Scientist: The target is an archaeal ArnR1-like winged helix-turn-helix domain-containing protein, possibly just one domain of it.

Its sequence is: MDWNLISLITSSKIRFKVLTRLNKSKFTPTELSKELEIHISAISRTLSELTEKELINCLTDKRTKFKYYGISEKGKEILKKINEETKVNSD

The starting design is a 94-residue minibinder: QVLFEFTLEKGRPFAIVQFKKGRKILFAREGNKVRIEAFMYKDGDDDDTNTPDHSSVDVDVDNSTETVKAGDRTYVIDLSLDDNDDIKIKVRRQ

A model of the two together, with the target as the first chain:
């Protein structure tokens, strides 16, 4: 179990939202910024962090300025574990 | 008052409990040890700062009681190992 990755995603609302949205489809940074109503600078930093951890993939050529991202199998597995083991109470 | 009560099994060694206002406690079991991480999402939810209300403790479970903070709330965690090699966890508000 990769506890550090689970903690990384669970401790950040932005990282959780971005990873979850990419689990549904592929998006550019601008599309994610608009969809999630999060500043483009935060989206860009988050995409870089998630790519470094191999939770998402950049699906376009490195040399292009137009970048699409999608979730990796590792990212899907992490989200599945988080969603399966989360308990909610109205405290 | 017990807010959550659950079991960490060998095959399911992980749990997250969520509270109002972005408070979470994460539990990860390794053998008879449990790591507990408590935190609260900040307003704006950006990543430009460390998470200063993020606390962590590692517990060797043997009828253990720990306290953790998530934001302005303190929670009491009771941990016990049963005869089936399961770790029972109770989460109470202080």
């Amino acid at each position: 179990m990769d506890w550090n990755l689970i903690s990384l995603i669970t401790s950040s609302k932005i990282r959780f939202k971005v990873l979850t949205r990419l689990n549904k489809s592929k998006f550019t940074p601008t599309e994610l910024s608009k969809e999630l109503e999060i500043h483009i600078s935060a989206i860009s930093r988050t995409l870089s962090e998630l790519t470094e951890k191999e939770l998402i993939n950049c699906l376009t050529d490195k040399r292009t300025k137009f970048k699409y991202y999608g979730i990796s199998e590792k990212g899907k597995e992490i989200l599945k574990k988080i969603n399966e083991e989360t308990k909610v109470n109205s405290d | 008052q017990v807010l959550f009560e659950f079991t960490l099994e060998k095959g399911r060694p992980f749990a997250i409990v969520q509270f109002k206002k972005g408070r979470k406690i994460l539990f990860a079991r390794e053998g008879n040890k449990v790591r507990i991480e408590a935190f609260m999402y900040k307003d704006g939810d950006d990543d430009d700062t460390n998470t200063p209300d993020h606390s962590s403790v590692d517990v060797d479970v043997d009828n253990s009681t720990e306290t953790v903070k998530a934001g302005d709330r303190t929670y009491v965690i009771d941990l016990s190992l049963d005869d089936n090699d399961d770790i029972k966890i109770k989460v109470r508000r202080q």

How does it sit on the target?

Colleague: All the structures and outcomes here are computed, not measured in experiments. The binder's second strand pairs with the target's C-terminal strand, with binder Ile16 and Gln18 making backbone hydrogen bonds to target Glu85, Lys87 and Asn89. The binder's sheet also lies against target Trp3, Ile6, Ser7, Thr10 and Ser11 on the N-terminal helix. At the target's tail, Asp91 forms a salt bridge with binder Arg73.

Scientist: What does Lys20→Tyr/Arg73→Phe do to the binder? Lys20, in strand 2, touches target Ser90, and Arg73, in strand 7, makes that salt bridge.

Colleague: The pair is predicted to diminish binding, so the starting design is still the current lead. No reliable pose emerges. Removing a positive partner for target Asp91 could be responsible, but the two mutations aren't separated.

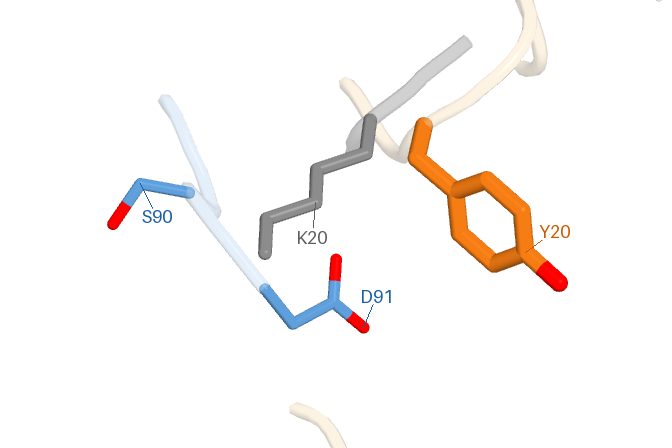
Lys20→Tyr near target Ser90 and Asp91, with the old side chain gray, the new one orange and target residues blue. Dashes in these pictures mark polar contacts in a single prediction; the text counts only contacts that most of the models share.

Scientist: Binder Phe14, in strand 2, contacts target Met1, Trp3, Ile6 and Glu85. What about Phe14→Tyr?

Colleague: Predicted binding is about the same, and the mutation isn't kept. Tyrosine meets target Asp2, Trp3 and Ile6, so the retained ring probably does much the same job.

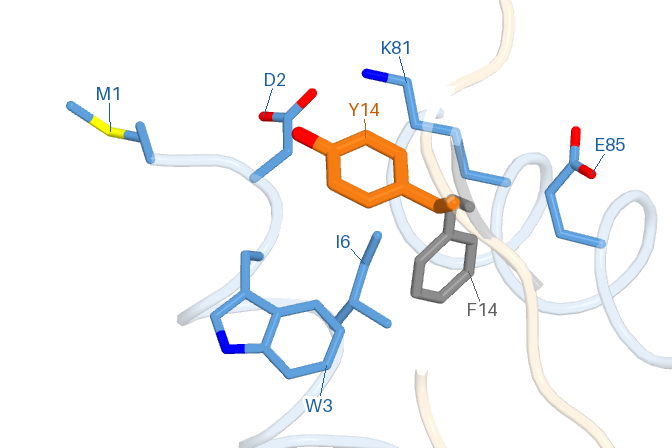
Phe14→Tyr with target Met1, Asp2, Trp3, Ile6, Lys81 and Glu85.

Scientist: And Leu26→Tyr, in strand 3? The leucine rests against target Trp3 and Ser7.

Colleague: That is predicted to diminish binding sharply, so leucine stays. There is no dependable pose to inspect, but a long, rigid ring may not fit between sheet and helix here.

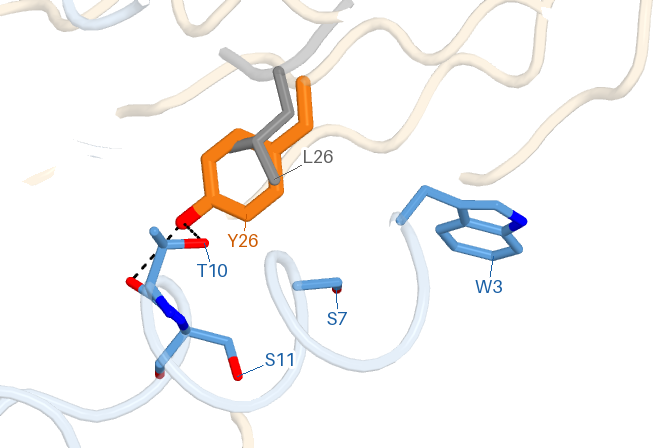
Leu26→Tyr with target Trp3, Ser7, Thr10 and Ser11.

Scientist: On the same strand, binder Ala28 touches target Trp3. How does Ala28→Phe fare?

Colleague: It is predicted to boost binding, and this design becomes the current lead. The ring reaches target Ile6 as well as Trp3, which now touches binder Glu30 and leaves binder Leu26. Phenylalanine likely covers hydrophobic surface that alanine is too short to reach.

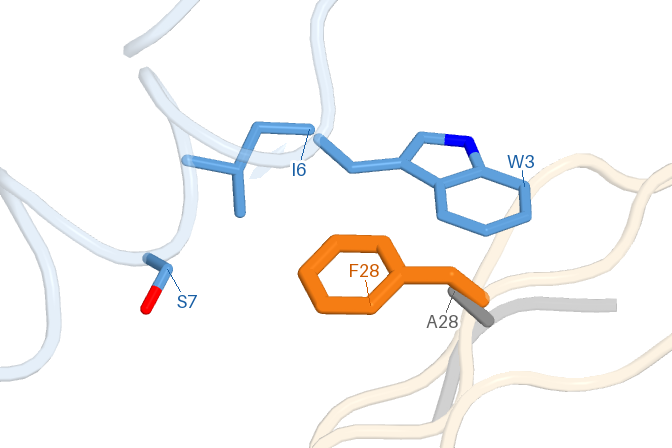
Ala28→Phe with target Trp3, Ile6 and Ser7.

Scientist: In that lead, Phe4 of strand 1 lies against target Lys87 and Asn89. What comes of Phe4→Trp?

Colleague: Predicted binding hardly moves, and the current lead stands. Tryptophan keeps both contacts and adds target Val88, but extra ring surface seems to offer little here.

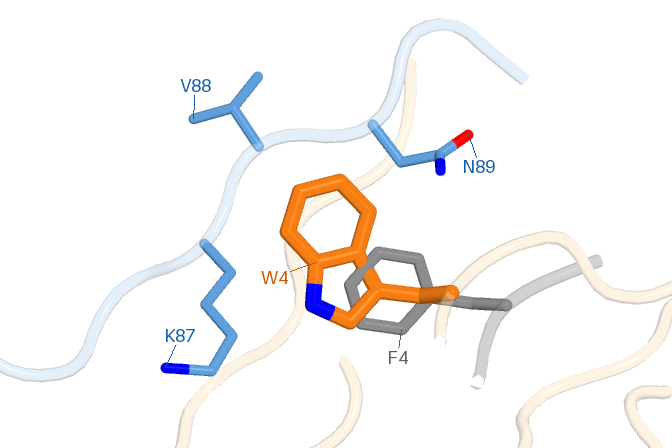
Phe4→Trp with target Lys87, Val88 and Asn89.

Scientist: How about Phe39→Leu, in strand 4, where the ring covers target Thr10 and Ser11?

Colleague: It is predicted to leave binding much as it is, so it isn't adopted. Leucine covers the same residues, while some contacts shift elsewhere. A nonpolar side chain appears sufficient, aromatic or not.

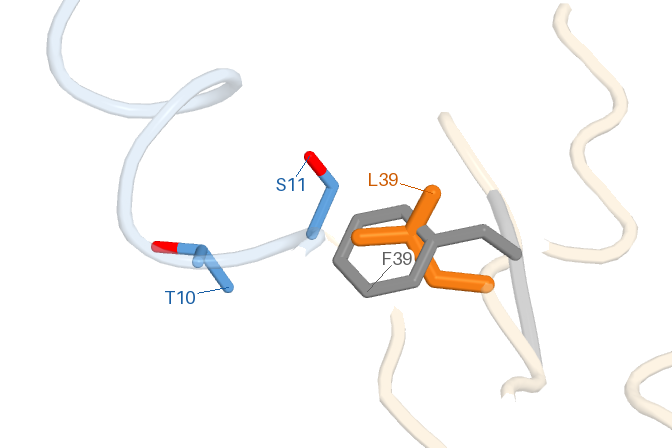
Phe39→Leu with target Thr10 and Ser11.

Scientist: Binder Lys24, in strand 3, only grazes target Thr10. What happens with Lys24→Glu?

Colleague: The reversal is predicted to diminish binding greatly and is dropped. The binder has no trustworthy placement, and that faint contact doesn't explain why. An added negative charge might repel the target's acidic C-terminus.

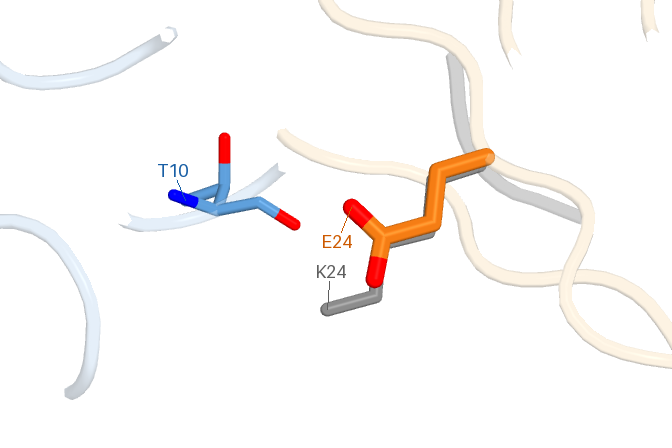
Lys24→Glu with target Thr10.

Scientist: And Ser56→Asp, in strand 5? The serine makes no lasting contact with the target.

Colleague: This one is predicted to boost binding and joins the current lead. Aspartate makes no lasting contact either. Elsewhere, binder Phe4 and Val17 regain target Val88 and Lys87, respectively, and binder Phe19 loses target Asn89. These shifts offer no clear explanation.

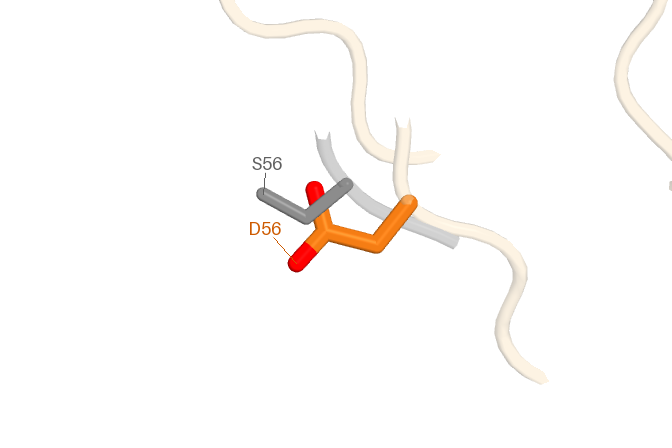
Ser56→Asp, with no target residue close enough to draw.

Scientist: Also in strand 5, binder Pro52 touches target Ser11. What does Pro52→Ile do?

Colleague: It is predicted to boost binding, so it is carried forward. Yet isoleucine has no consistent target contact. Replacing proline restores a backbone NH, and isoleucine suits strands, so the benefit may lie in the binder's own sheet.

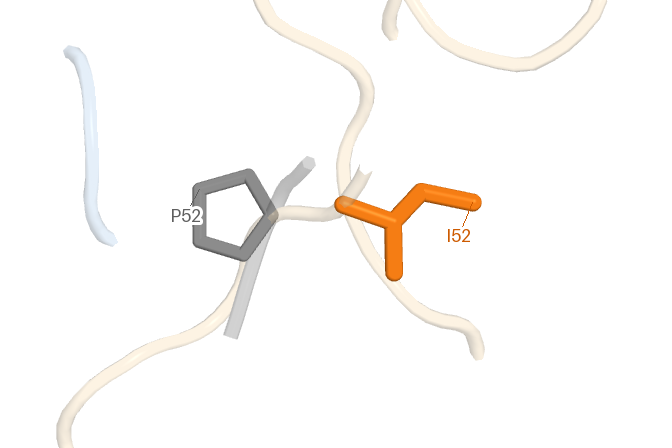
Pro52→Ile, with the old binder laid onto the new pose and no target residue close enough to draw.

Scientist: Binder Phe14 now sits among target Ile6, Lys81, Ile82 and Glu85. What about Phe14→Leu?

Colleague: Leucine is predicted to diminish binding, and phenylalanine stays. The new side chain picks up target Met1 but loses Ile82. Since tyrosine is tolerated in the starting design, a broad aromatic ring probably fills this space between target helices better.

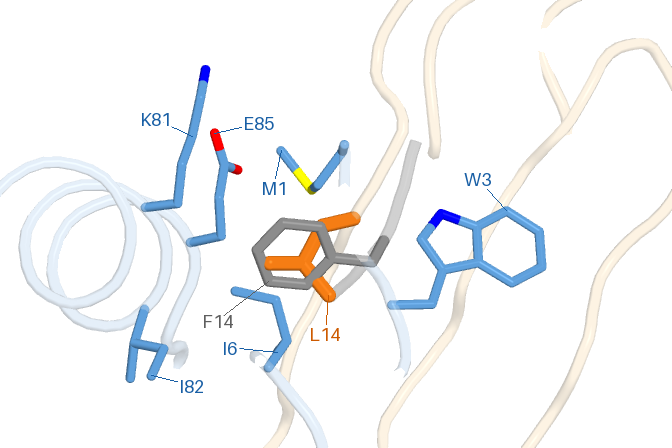
Phe14→Leu with target Met1, Trp3, Ile6, Lys81, Ile82 and Glu85.

Scientist: Consider Arg12→Met/Asn50→Lys, both in binder loops. The arginine leans on target Trp3, and the asparagine hydrogen-bonds to target Ser12.

Colleague: Together they are predicted to diminish binding, so neither is kept. Methionine just brushes target Glu85, and lysine finds no stable partner on the target. The lost hydrogen bond is a plausible cause, though either mutation could contribute.

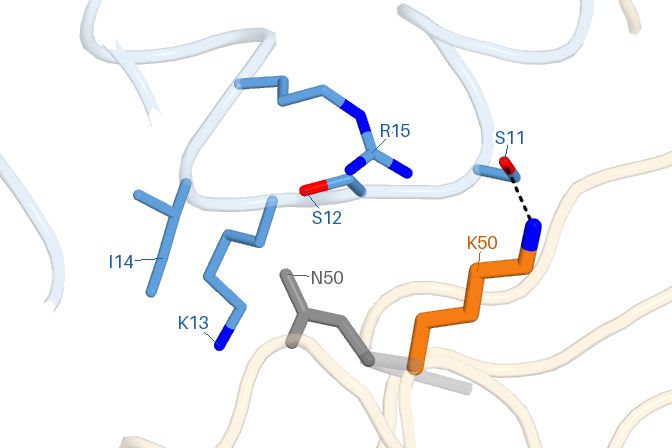
Asn50→Lys with target Ser11, Ser12, Lys13, Ile14 and Arg15.

Scientist: What of Phe4→Leu/Glu37→Gln? The phenylalanine spans target Lys87, Val88 and Asn89, and the glutamate, in strand 4, hydrogen-bonds to target Ser7.

Colleague: The combination is predicted to boost binding, and both enter the current lead. Leucine touches only target Lys87, and glutamine preserves the bond to Ser7. Target Asp91 gains a backbone hydrogen bond with binder Lys20 and a contact with binder Leu3. Longer strand pairing or less negative charge may help, but neither mutation can be credited alone.

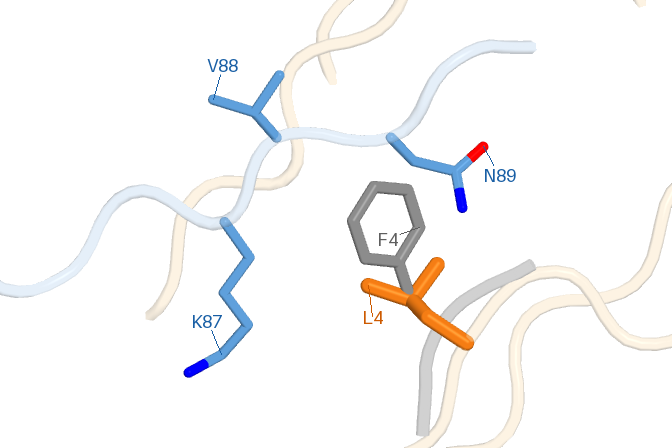
Phe4→Leu with target Lys87, Val88 and Asn89.

Scientist: Binder Leu3, in strand 1, also bonds through its backbone to target Asn89, and binder Arg73 still pairs with target Asp91. How does Leu3→Arg/Arg73→His do?

Colleague: It is predicted to diminish binding severely and is set aside. No convincing pose remains. Both designs that replace binder Arg73 fare badly, which suggests its salt bridge matters, although each carries another mutation.

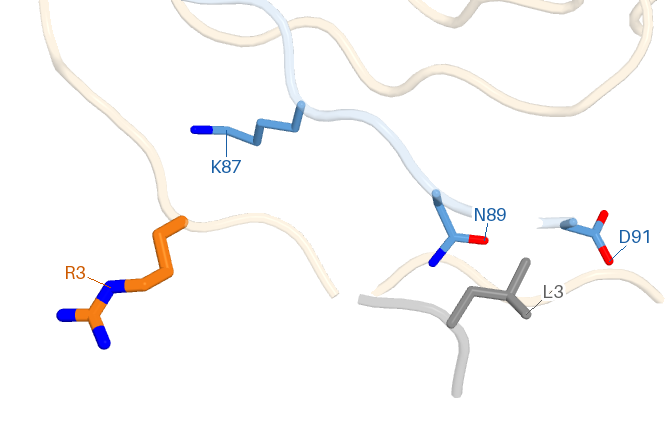
Leu3→Arg, with the variant laid onto the earlier design's pose beside target Lys87, Asn89 and Asp91.

Scientist: And Ala15→Pro, in strand 2? The alanine makes only glancing contact with target Glu85 and Lys87.

Colleague: Proline is predicted to diminish binding by a wide margin, so alanine remains. The pose becomes uncertain. Lacking an NH and restricting the backbone, proline probably distorts the very strand that pairs with the target.

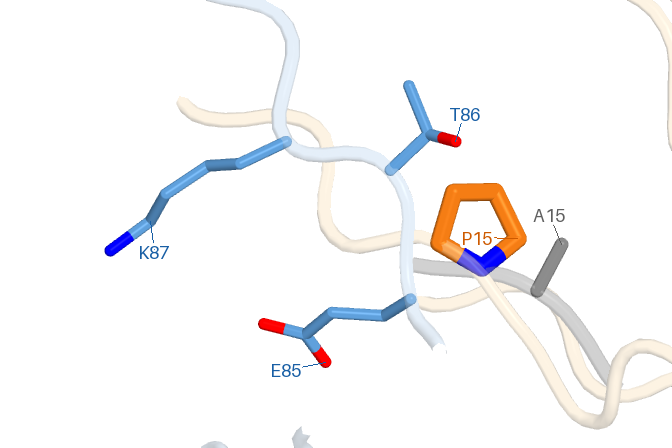
Ala15→Pro with target Glu85, Thr86 and Lys87.

Scientist: Binder Phe6, in strand 1, lies against target Lys87. What follows from Phe6→Tyr?

Colleague: The added hydroxyl is predicted to diminish binding, and the current lead holds. Tyrosine has no persistent target contact, and binder Leu4 shifts from target Lys87 to Asn89. The more polar ring may disturb the nonpolar cover around that lysine's hydrocarbon stem.

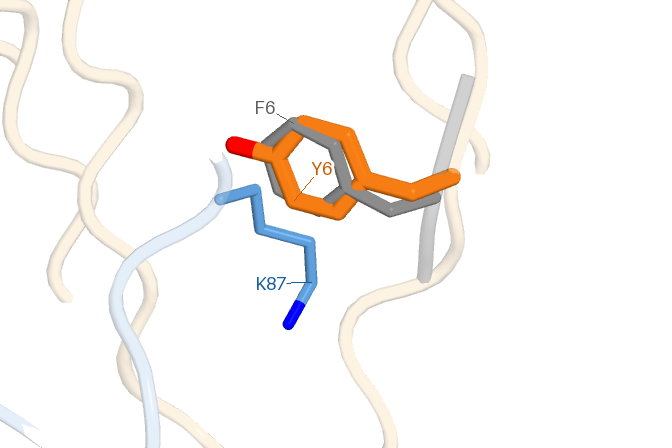
Phe6→Tyr with target Lys87.

Scientist: What about Arg12→Glu alone, at the loop position touching target Trp3?

Colleague: No real change in binding is predicted, so arginine stays. Glutamate only skims Trp3. Tolerance of a charge reversal suggests this position matters little, and points tentatively to Asn50→Lys as the costly half of the earlier pair.

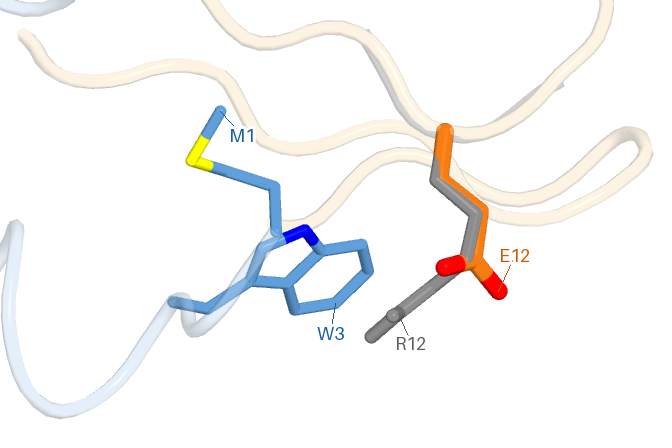
Arg12→Glu with target Met1 and Trp3.

Scientist: Take Phe14→Asn/Ala15→Gly, in strand 2. The ring contacts target Ile6, Lys81, Ile82 and Glu85, while the alanine brushes target Glu85 and Lys87.

Colleague: These mutations are predicted to diminish binding and aren't retained. Asparagine hydrogen-bonds to target Glu85 but gives up the ring's other partners, and glycine scarcely reaches Glu85. The polar bond probably can't replace the hydrophobic contact, though glycine may also loosen the strand.

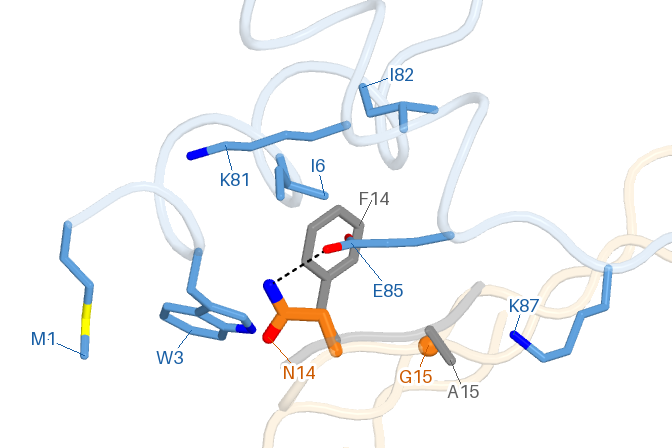
Phe14→Asn/Ala15→Gly with target Met1, Trp3, Ile6, Lys81, Ile82, Glu85 and Lys87.

Scientist: Binder Arg93, in strand 8, forms a salt bridge with target Asp91. What does Arg93→Lys do?

Colleague: Predicted binding stays level, and the current lead is unchanged. Lysine keeps the salt bridge, so either positive side chain seems to serve.

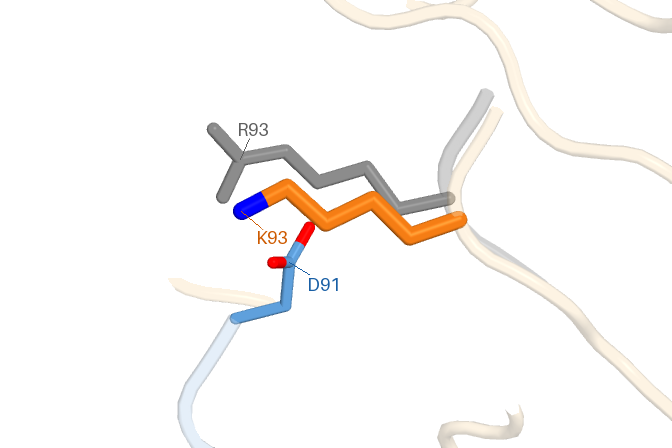
Arg93→Lys with target Asp91.

Scientist: Which design comes out best overall?

Colleague: The one carrying Phe4→Leu/Ala28→Phe/Glu37→Gln/Pro52→Ile/Ser56→Asp. Together these are predicted to boost binding greatly over the start, and the interface is modelled with confidence.

Its sequence is: QVLLEFTLEKGRPFAIVQFKKGRKILFFREGNKVRIQAFMYKDGDDDDTNTIDHSDVDVDVDNSTETVKAGDRTYVIDLSLDDNDDIKIKVRRQ

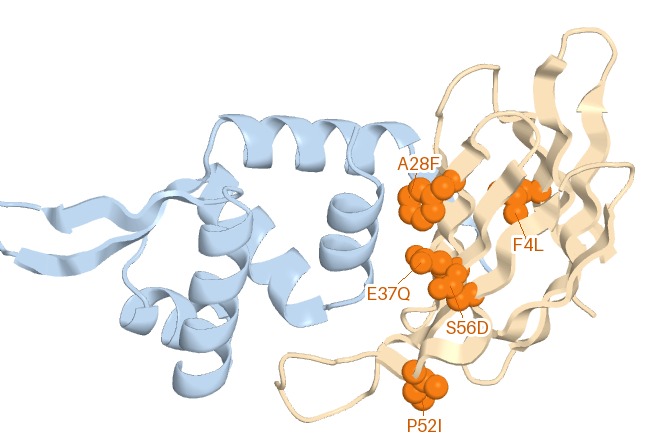
The whole final complex, with the target pale blue, the binder pale orange and side chains that differ from the start as orange spheres.

Scientist: So what does this target want from a binder?

Colleague: The predictions favor a regular strand that pairs with the target from Glu85 to Asp91, through the backbone of binder Ile16, Gln18 and Lys20. Beside it, they favor nonpolar cover for target Lys87, from binder Phe6 and the more permissive position 4. Target Asp91 is met by positive charges at binder positions 73 and 93 and a hydrogen bond from binder Tyr75.

Against the target's helices, they favor aromatic rings at binder positions 14 and 28, leucine over tyrosine at 26, and either phenylalanine or leucine at 39. Binder Gln37 supplies a hydrogen bond to target Ser7. Binder Ile52 and Asp56 appear to help indirectly.

They argue against proline at binder position 15, losing the ring at 14, a hydroxyl on the ring at 6, and glutamate at 24. Replacing binder Arg73 or Asn50 also looks risky, though that evidence comes only from paired mutations.